# Substitutions in a minibinder against a Natranaerobiales ATPase domain

The target is an ATP-binding region ATPase domain protein from Natranaerobiales: MTARWKRIKGLMDELITNSFKAGATVLESKIMDEDDKHIVYVKDNGKGMSEEKLEQAKKLLDQPRRDELEEYYGELAGRTAKNSGLSIVGMMVDEFEIKSEKGQGTEIKLIIYKED

The starting design is a minibinder of 73 residues: NNDDDEVVRPVVLETVNGELRVYVLTIQSLRDEDGVPYVFLKLAGGGHVLRFYVPPDLAEDVIELMKEQMRKQ

Structure prediction before any mutation:
């Protein structure tokens, strides 16, 4: 499995785990391979986030991309500080979009630009 | 035909909330609005529905990994 697919697997593992922790019973996930980017998408019907929790999640996701961590992603994502899974996700992607509302679930889109 | 009486075994998923028993209801090759191909997978059971949209090359990699694991037995 290439390093790119290892990264996407780690992202999916983290996002899907969060959906189940949020009590989701319906989950939709897409992996898209476009000309200049990969997109990882998850939408769930879990409990969602308050505005405060959503702001905290965005701060964790808002990280500079660190390609040097790609080889070690699976080990780091599971073993860092509390709520740190999203910060590891943030370091693996170029852009993120997240929508969440308490009682409505969560939708997250991660964008990874291809190197060329 | 509605007279298919084969026993379908569930797939057991380990989730953070424990084991979840689901059936693979759908596997389809599809194209999006722009004509881009993908494989669609629907799992359902235990009050859950999981839908996955996967690029064909990733689906091929997963199939190859499964074959490699089966050969080790």
């Amino acid at each position: 499995m290439t390093a790119r697919w290892k990264r996407i697997k780690g992202l999916m593992d983290e996002l899907i785990t969060n959906s189940f922790k949020a009590g989701a019973t319906v989950l939709e996930s897409k992996i898209m391979d476009e000309d200049d980017k990969h997109i990882v998408y998850v939408k769930d019907n879990g409990k969602g986030m308050s505005e405060e929790k959503l702001e905290q999640a965005k701060k964790l996701l808002d990280q500079p991309r660190r390609d040097e961590l790609e080889e070690y992603y699976g080990e780091l994502a599971g073993r860092t500080a509390k709520n740190s899974g999203l910060s590891i996700v943030g370091m693996m992607v170029d852009e993120f979009e997240i929508k969440s509302e308490k009682g409505q679930g969560t939708e997250i889109k991660l964008i990874i630009y291809k190197e060329d | 035909n509605n007279d298919d009486d084969e026993v379908v075994r569930p797939v057991v998923l380990e989730t953070v909330n424990g084991e979840l028993r689901v059936y693979v209801l759908t596997i389809q090759s599809l194209r999006d609005e722009d004509g881009v191909p993908y494989v669609f997978l629907k799992l359902a059971g235990g009050g859950h529905v999981l839908r996955f949209y996967v690029p064909p090359d990733l689906a091929e990699d997963v199939i190859e990994l499964m074959k490699e694991q089966m050969r080790k037995q």

The site combines a helical surface of the target, from R4 to F20, with a strand running from V26 to D33. The binder's fourth strand pairs with that strand, and its helix lies alongside. All structures and binding effects here are computed, not measured. Each variant is compared with its parent, the best design so far, and substitutions always refer to the binder.

## 1. V16→A/F52→I

Loop residue V16 packs against target T17, F20 and K21, while F52, in the fourth strand, rests on target L27 and S29. With V16→A/F52→I introduced, predicted affinity falls sharply. No reliable pose emerges. Both side chains shrink, probably costing hydrophobic contact, but their effects cannot be separated.

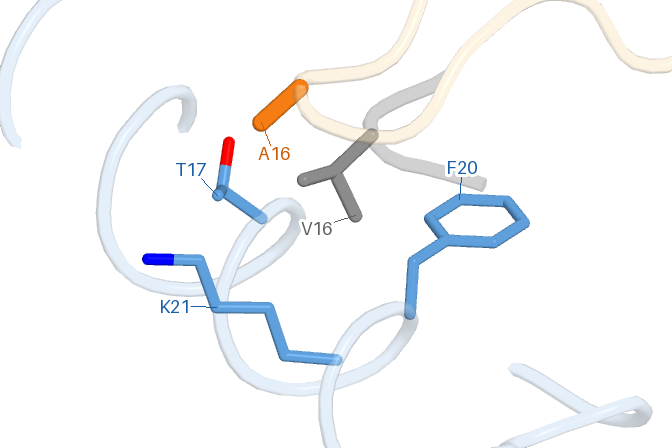
V16→A is superposed on the parent pose near target T17, F20 and K21, with the old side chain gray, the new one orange and target residues blue. These views use one predicted model apiece and draw its polar contacts as dashes; the text follows the consensus of the predictions, so the two can differ.

## 2. H48→K

H48, in the fourth strand, touches target T25. On replacing it with lysine, predicted binding improves, and the variant becomes the parent. K48 reaches target F20 as well as T25, perhaps through its long aliphatic stem. The pose also shifts: binder T15 and V16 leave F20, while F52 gains target I16 and V54 gains target I31.

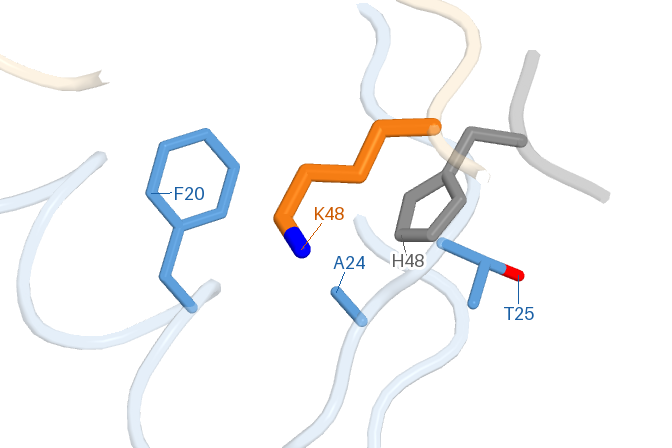
H48→K is shown with target F20, A24 and T25.

## 3. Q69→L

Helix residue Q69 hydrogen-bonds to target D13 and T17 and packs on I16 and F20. Grafting Q69→L onto the parent leaves its modelled grip about the same, and the parent is retained. Leucine packs on target D13 and I16 without the hydrogen bonds, so nonpolar contact may roughly compensate for them.

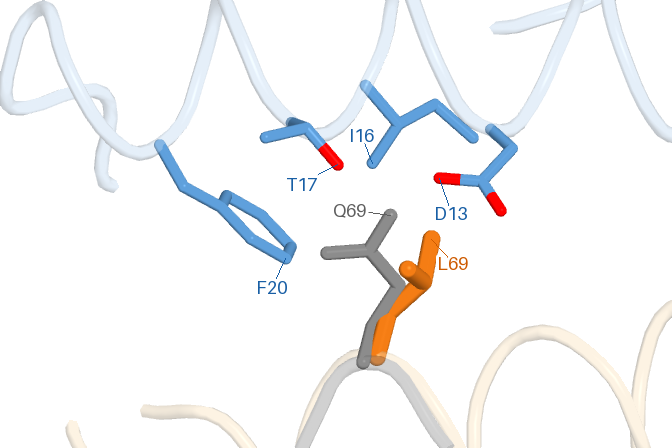
Q69→L is shown with target D13, I16, T17 and F20.

## 4. R51→Y/L58→Q

R51 pairs through its backbone with target L27 and S29 and packs on E28. In the helix, L58 contacts target W5, K9 and I31. With R51→Y/L58→Q introduced, computed affinity falls. Y51 preserves the pairing and adds target V26, whereas Q58 keeps only W5. A polar amide on this largely hydrophobic patch is the likelier cause, although neither substitution is tested alone.

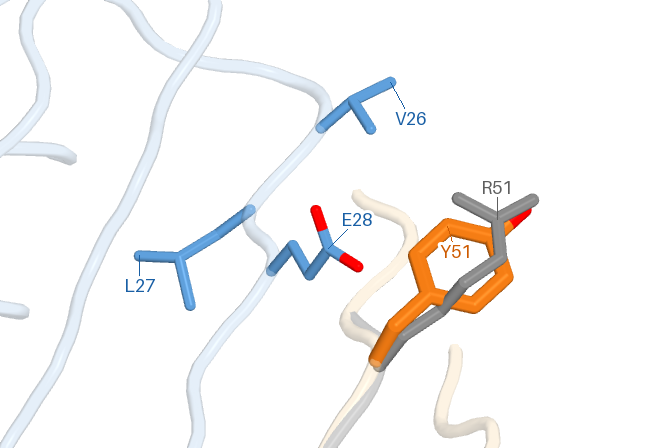
R51→Y is shown with target V26, L27 and E28.

## 5. F52→L

In the parent, F52 bridges target M12 and I16 on the helix and L27 and S29 on the strand. With leucine there, predicted binding suffers badly. L52 only grazes M12, L27 and S29, and the binder shifts. The phenyl ring apparently fills a space that smaller aliphatic groups cannot, which also fits the variant containing F52→I.

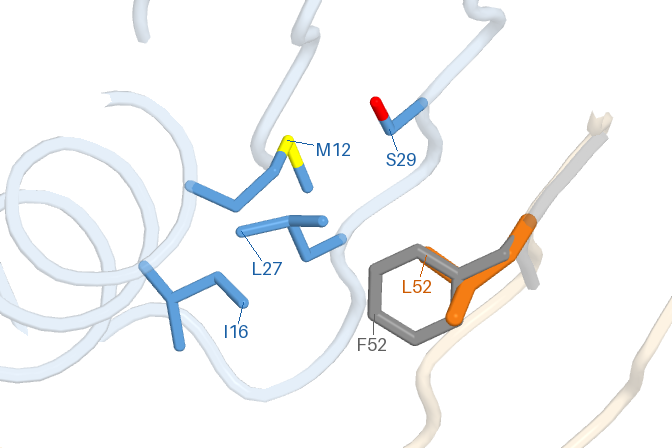
F52→L is shown with target M12, I16, L27 and S29.

## 6. R51→E/Q69→L

R51 lies against target E28, and Q69 hydrogen-bonds to target D13 and T17. Grafting R51→E/Q69→L onto the parent improves its predicted grip, and both substitutions are carried forward. E51 maintains the strand pairing, L69 packs on target I16 and F20, and binder L50 and Q73 gain target L27 and F20, respectively. Since Q69→L alone was neutral, the gain seems to need E51. Its own contacts do not explain this, as it brings a like charge near E28.

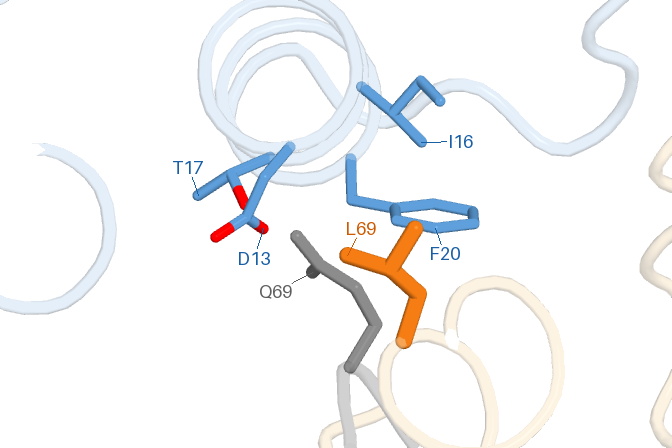
Q69→L is shown with target D13, I16, T17 and F20.

## 7. Y53→Q

Y53 lies across target E28 and K30, and its backbone pairs with S29 and I31. With Y53→Q introduced, modelled affinity falls. Glutamine retains the pairing and the K30 contact but loses E28. A broad ring probably covers the stems of these charged residues better than a narrow, flexible chain.

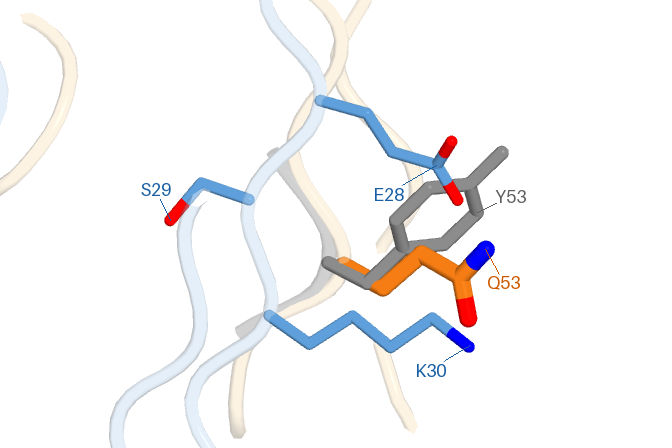
Y53→Q is shown with target E28, S29 and K30.

## 8. D57→Y/L58→F

Near the start of the helix, D57 forms a salt bridge with target R4 and a hydrogen bond with W5, while L58 packs on target W5, K9 and I31. Under D57→Y/L58→F, predicted binding suffers greatly. Y57 instead touches target M1 and hydrogen-bonds to D33, and F58 spreads over target M1, R4, W5, I8 and I31. Binder F52 and P55 lose contacts, suggesting that the added bulk disturbs the surrounding fit.

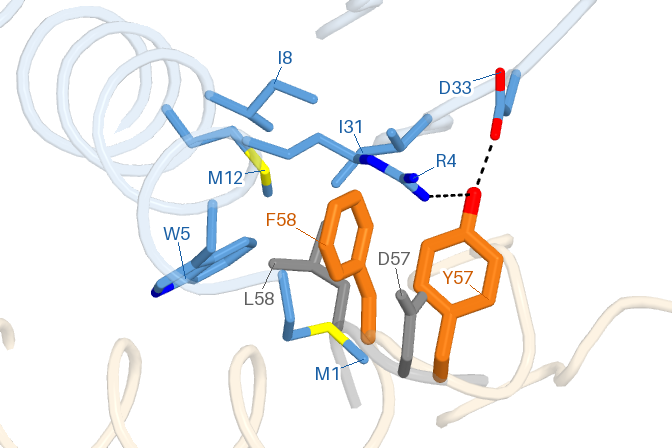
L58→F and D57→Y are shown with target M1, R4, W5, I8, M12, I31 and D33.

## 9. E51→A/V54→I/L65→I/Q73→M

E51 pairs with the target strand, V54 touches target I31, L65 packs on target M12 and D13, and terminal Q73 meets target F20. Grafting the four substitutions onto the parent greatly loosens its computed grip. The complex has no dependable pose. A β-branched isoleucine may suit the helix poorly at position 65, but no single cause can be assigned.

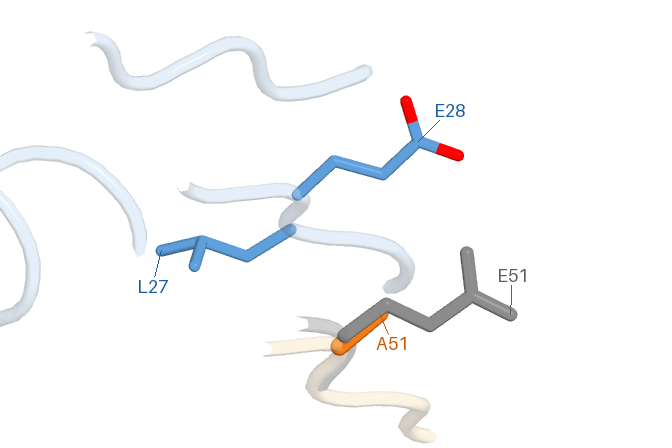
E51→A is shown with target L27 and E28.

## 10. K42→E/V62→S

K42, in the third strand, has no lasting target contact, whereas helix residue V62 packs on target M12. With K42→E/V62→S introduced, predicted affinity drops steeply. No trustworthy pose is obtained. The pair reverses a charge and removes a small hydrophobic contact, and this variant cannot show which matters.

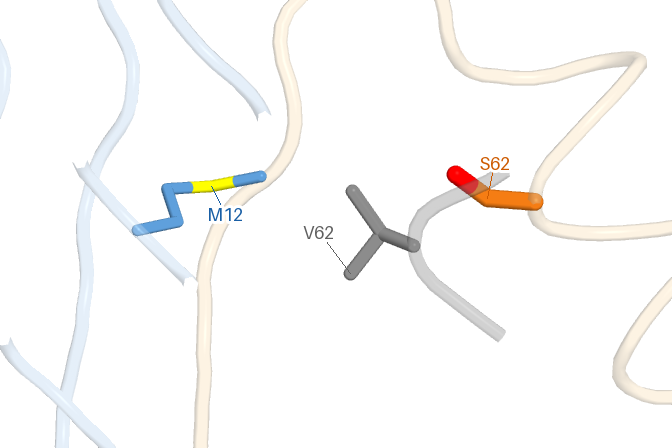
V62→S is superposed on the parent pose beside target M12.

## 11. D57→L/L58→V

D57 engages target R4 and W5, and L58 sits on target W5, K9 and I31. In the case of D57→L/L58→V, predicted binding suffers severely. The model cannot place the binder with confidence. Leucine cannot form the salt bridge, and valine has less reach and a lower helix propensity, so either could contribute.

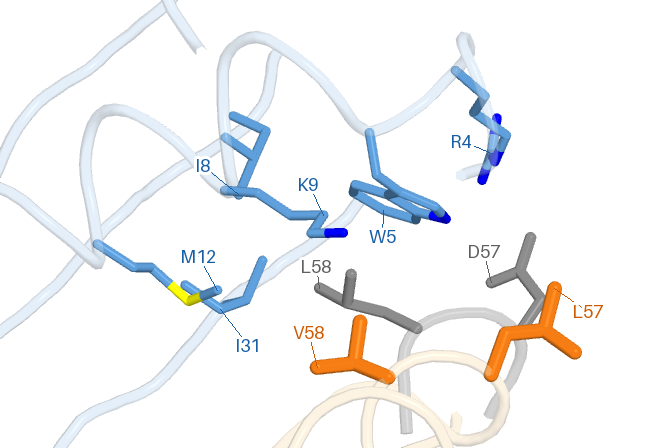
L58→V and D57→L are superposed on the parent pose near target R4, W5, I8, K9, M12 and I31.

## 12. V49→Q/D57→Y

V49 makes backbone hydrogen bonds with target T25 and L27, and D57 contacts target R4 and W5. Grafting V49→Q/D57→Y onto the parent leaves its modelled grip essentially unchanged, so neither is kept. Q49 preserves the pairing and adds target V26, while Y57 hydrogen-bonds to target D33. Unless Q49 masks a loss, the salt bridge is replaceable, which points toward position 58 in variants 8 and 11.

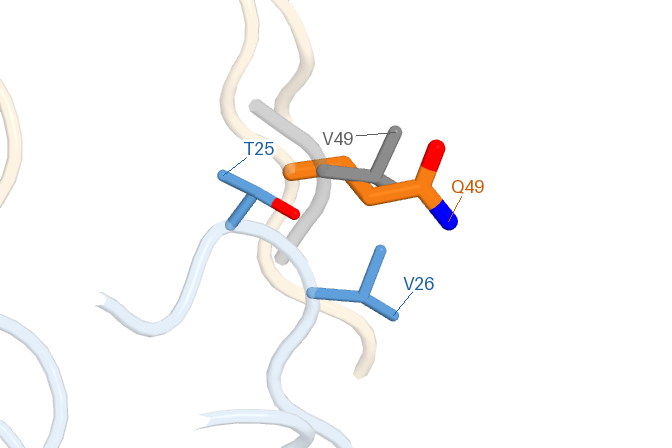
V49→Q is shown with target T25 and V26.

## 13. V7→T/V12→I

V7 and V12 lie in the first strand, and neither makes steady contact with the target. With V7→T/V12→I introduced, computed affinity falls markedly. The new residues also stay clear of the target, while binder P55 and D57 lose target W5. The contacts do not account for so large a loss, and an effect on the binder's own fold is possible.

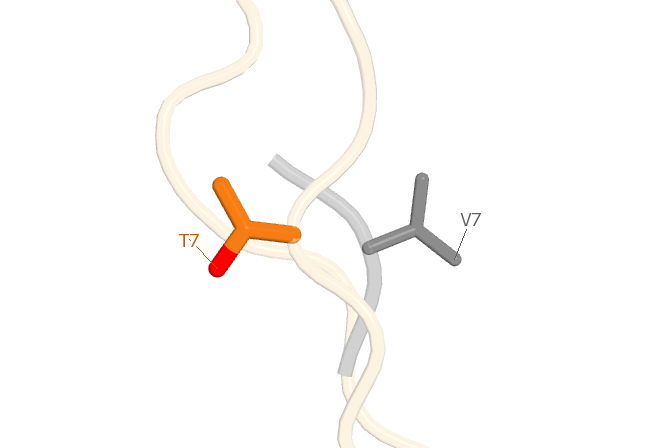
V7→T is shown, with no target residue near enough to draw.

## 14. D61→W

Helix residue D61 packs on target K9 and forms a salt bridge with it. With tryptophan in its place, predicted binding suffers heavily. No convincing pose is found. The indole removes the charge pairing and is probably too bulky for this position facing the target helix.

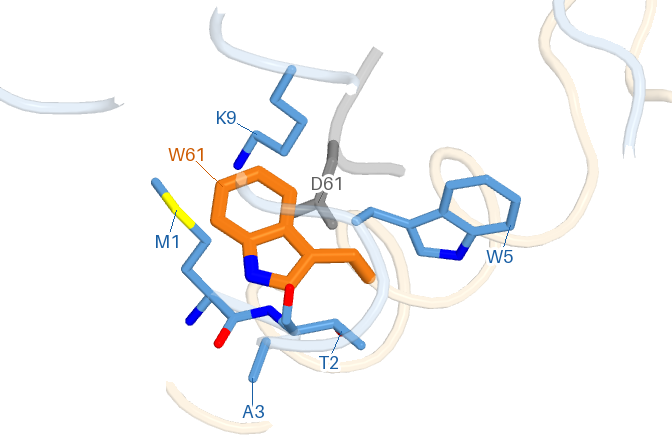
D61→W is superposed on the parent pose near target M1, T2, A3, W5 and K9.

## 15. Y53→E

The ring of Y53 spans target E28 and K30. Grafting Y53→E onto the parent loosens its predicted grip. Like glutamine, glutamate keeps the backbone pairing and K30 but gives up E28. The shared result implicates loss of the ring more than the added charge.

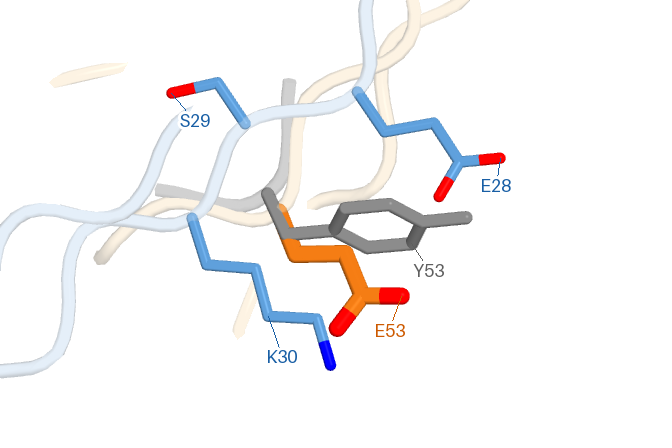
Y53→E is shown with target E28, S29 and K30.

## 16. V24→R/K48→Y/V62→S/K72→R

K48 packs on target F20 and T25, and V62 on target M12. Neither V24, in the second strand, nor K72, late in the helix, holds a steady contact. With all four substitutions introduced, modelled affinity rises, giving a new parent. R72 forms a salt bridge with target D13 and a hydrogen bond with T17, and Y48 covers F20 and T25. S62 only brushes target W5 and I31, and R24 makes no stable contact. R72 and Y48 are plausible contributors, though neither is isolated. Serine is evidently tolerated here, casting suspicion on K42→E in variant 10.

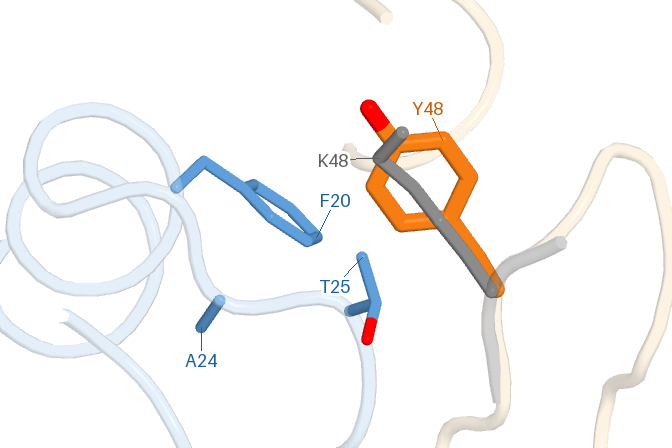
K48→Y is shown with target F20, A24 and T25.

## 17. V7→T/K42→V/E51→R/M70→L

V7 and K42 lack steady target contacts, E51 pairs with target L27 and S29, and helix residue M70 packs on target F20. For this combination, predicted binding suffers greatly. R51 packs on target E28, but L70 loses F20 and the pose shifts, while T7 and V42 stay off the target. The reversal at position 51 undoes a seemingly useful change, and V7→T also appeared in variant 13, so several causes are possible.

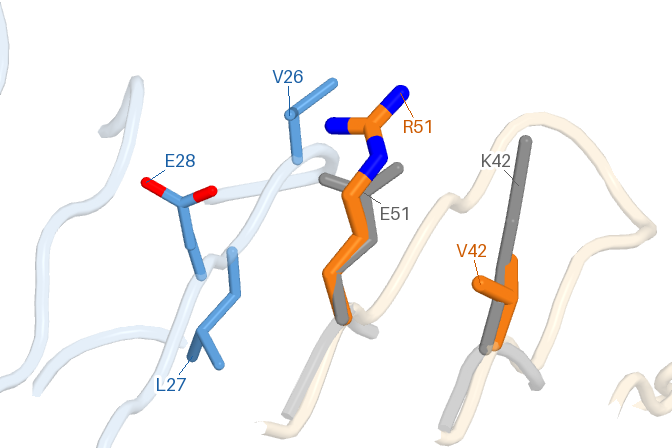
E51→R and K42→V are shown with target V26, L27 and E28.

## The resulting design and its interface

Variant 16 is the best design overall: NNDDDEVVRPVVLETVNGELRVYRLTIQSLRDEDGVPYVFLKLAGGGYVLEFYVPPDLAEDSIELMKELMRRQ

It carries V24→R/H48→Y/R51→E/V62→S/Q69→L/K72→R and is predicted to bind far better than the starting design, with a confidently modelled interface.

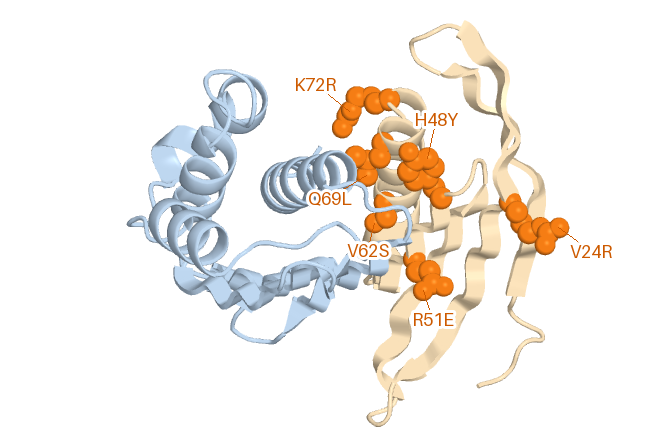
The final complex shows the target in pale blue and the binder in pale orange, with side chains that differ from the start as orange spheres.

The predictions favor a binder whose positions 49, 51 and 53 pair with the target backbone from T25 to I31. Along that strand, they favor phenylalanine at 52, reaching target M12 and I16, and tyrosine at 53, covering target E28 and K30. Position 48 appears to suit a long or aromatic side chain against target F20 and T25. Glutamate at 51 accompanies the better designs despite neighboring target E28.

In the binder helix, the models favor leucine at 58 against target W5 and I31, and aspartate over tryptophan at 61. The best design also places L65, L69 and M70 along the target helix from W5 to F20, with R72 engaging target D13 and T17. Positions 49, 57 and 62 seem more permissive.

The predictions argue against shrinking F52, exchanging Y53 for a flexible polar residue or adding bulk at 61. Less certainly, because the substitutions came in groups, they discourage replacing L58 or altering V7 and K42, even though the latter two make no steady contact with the target.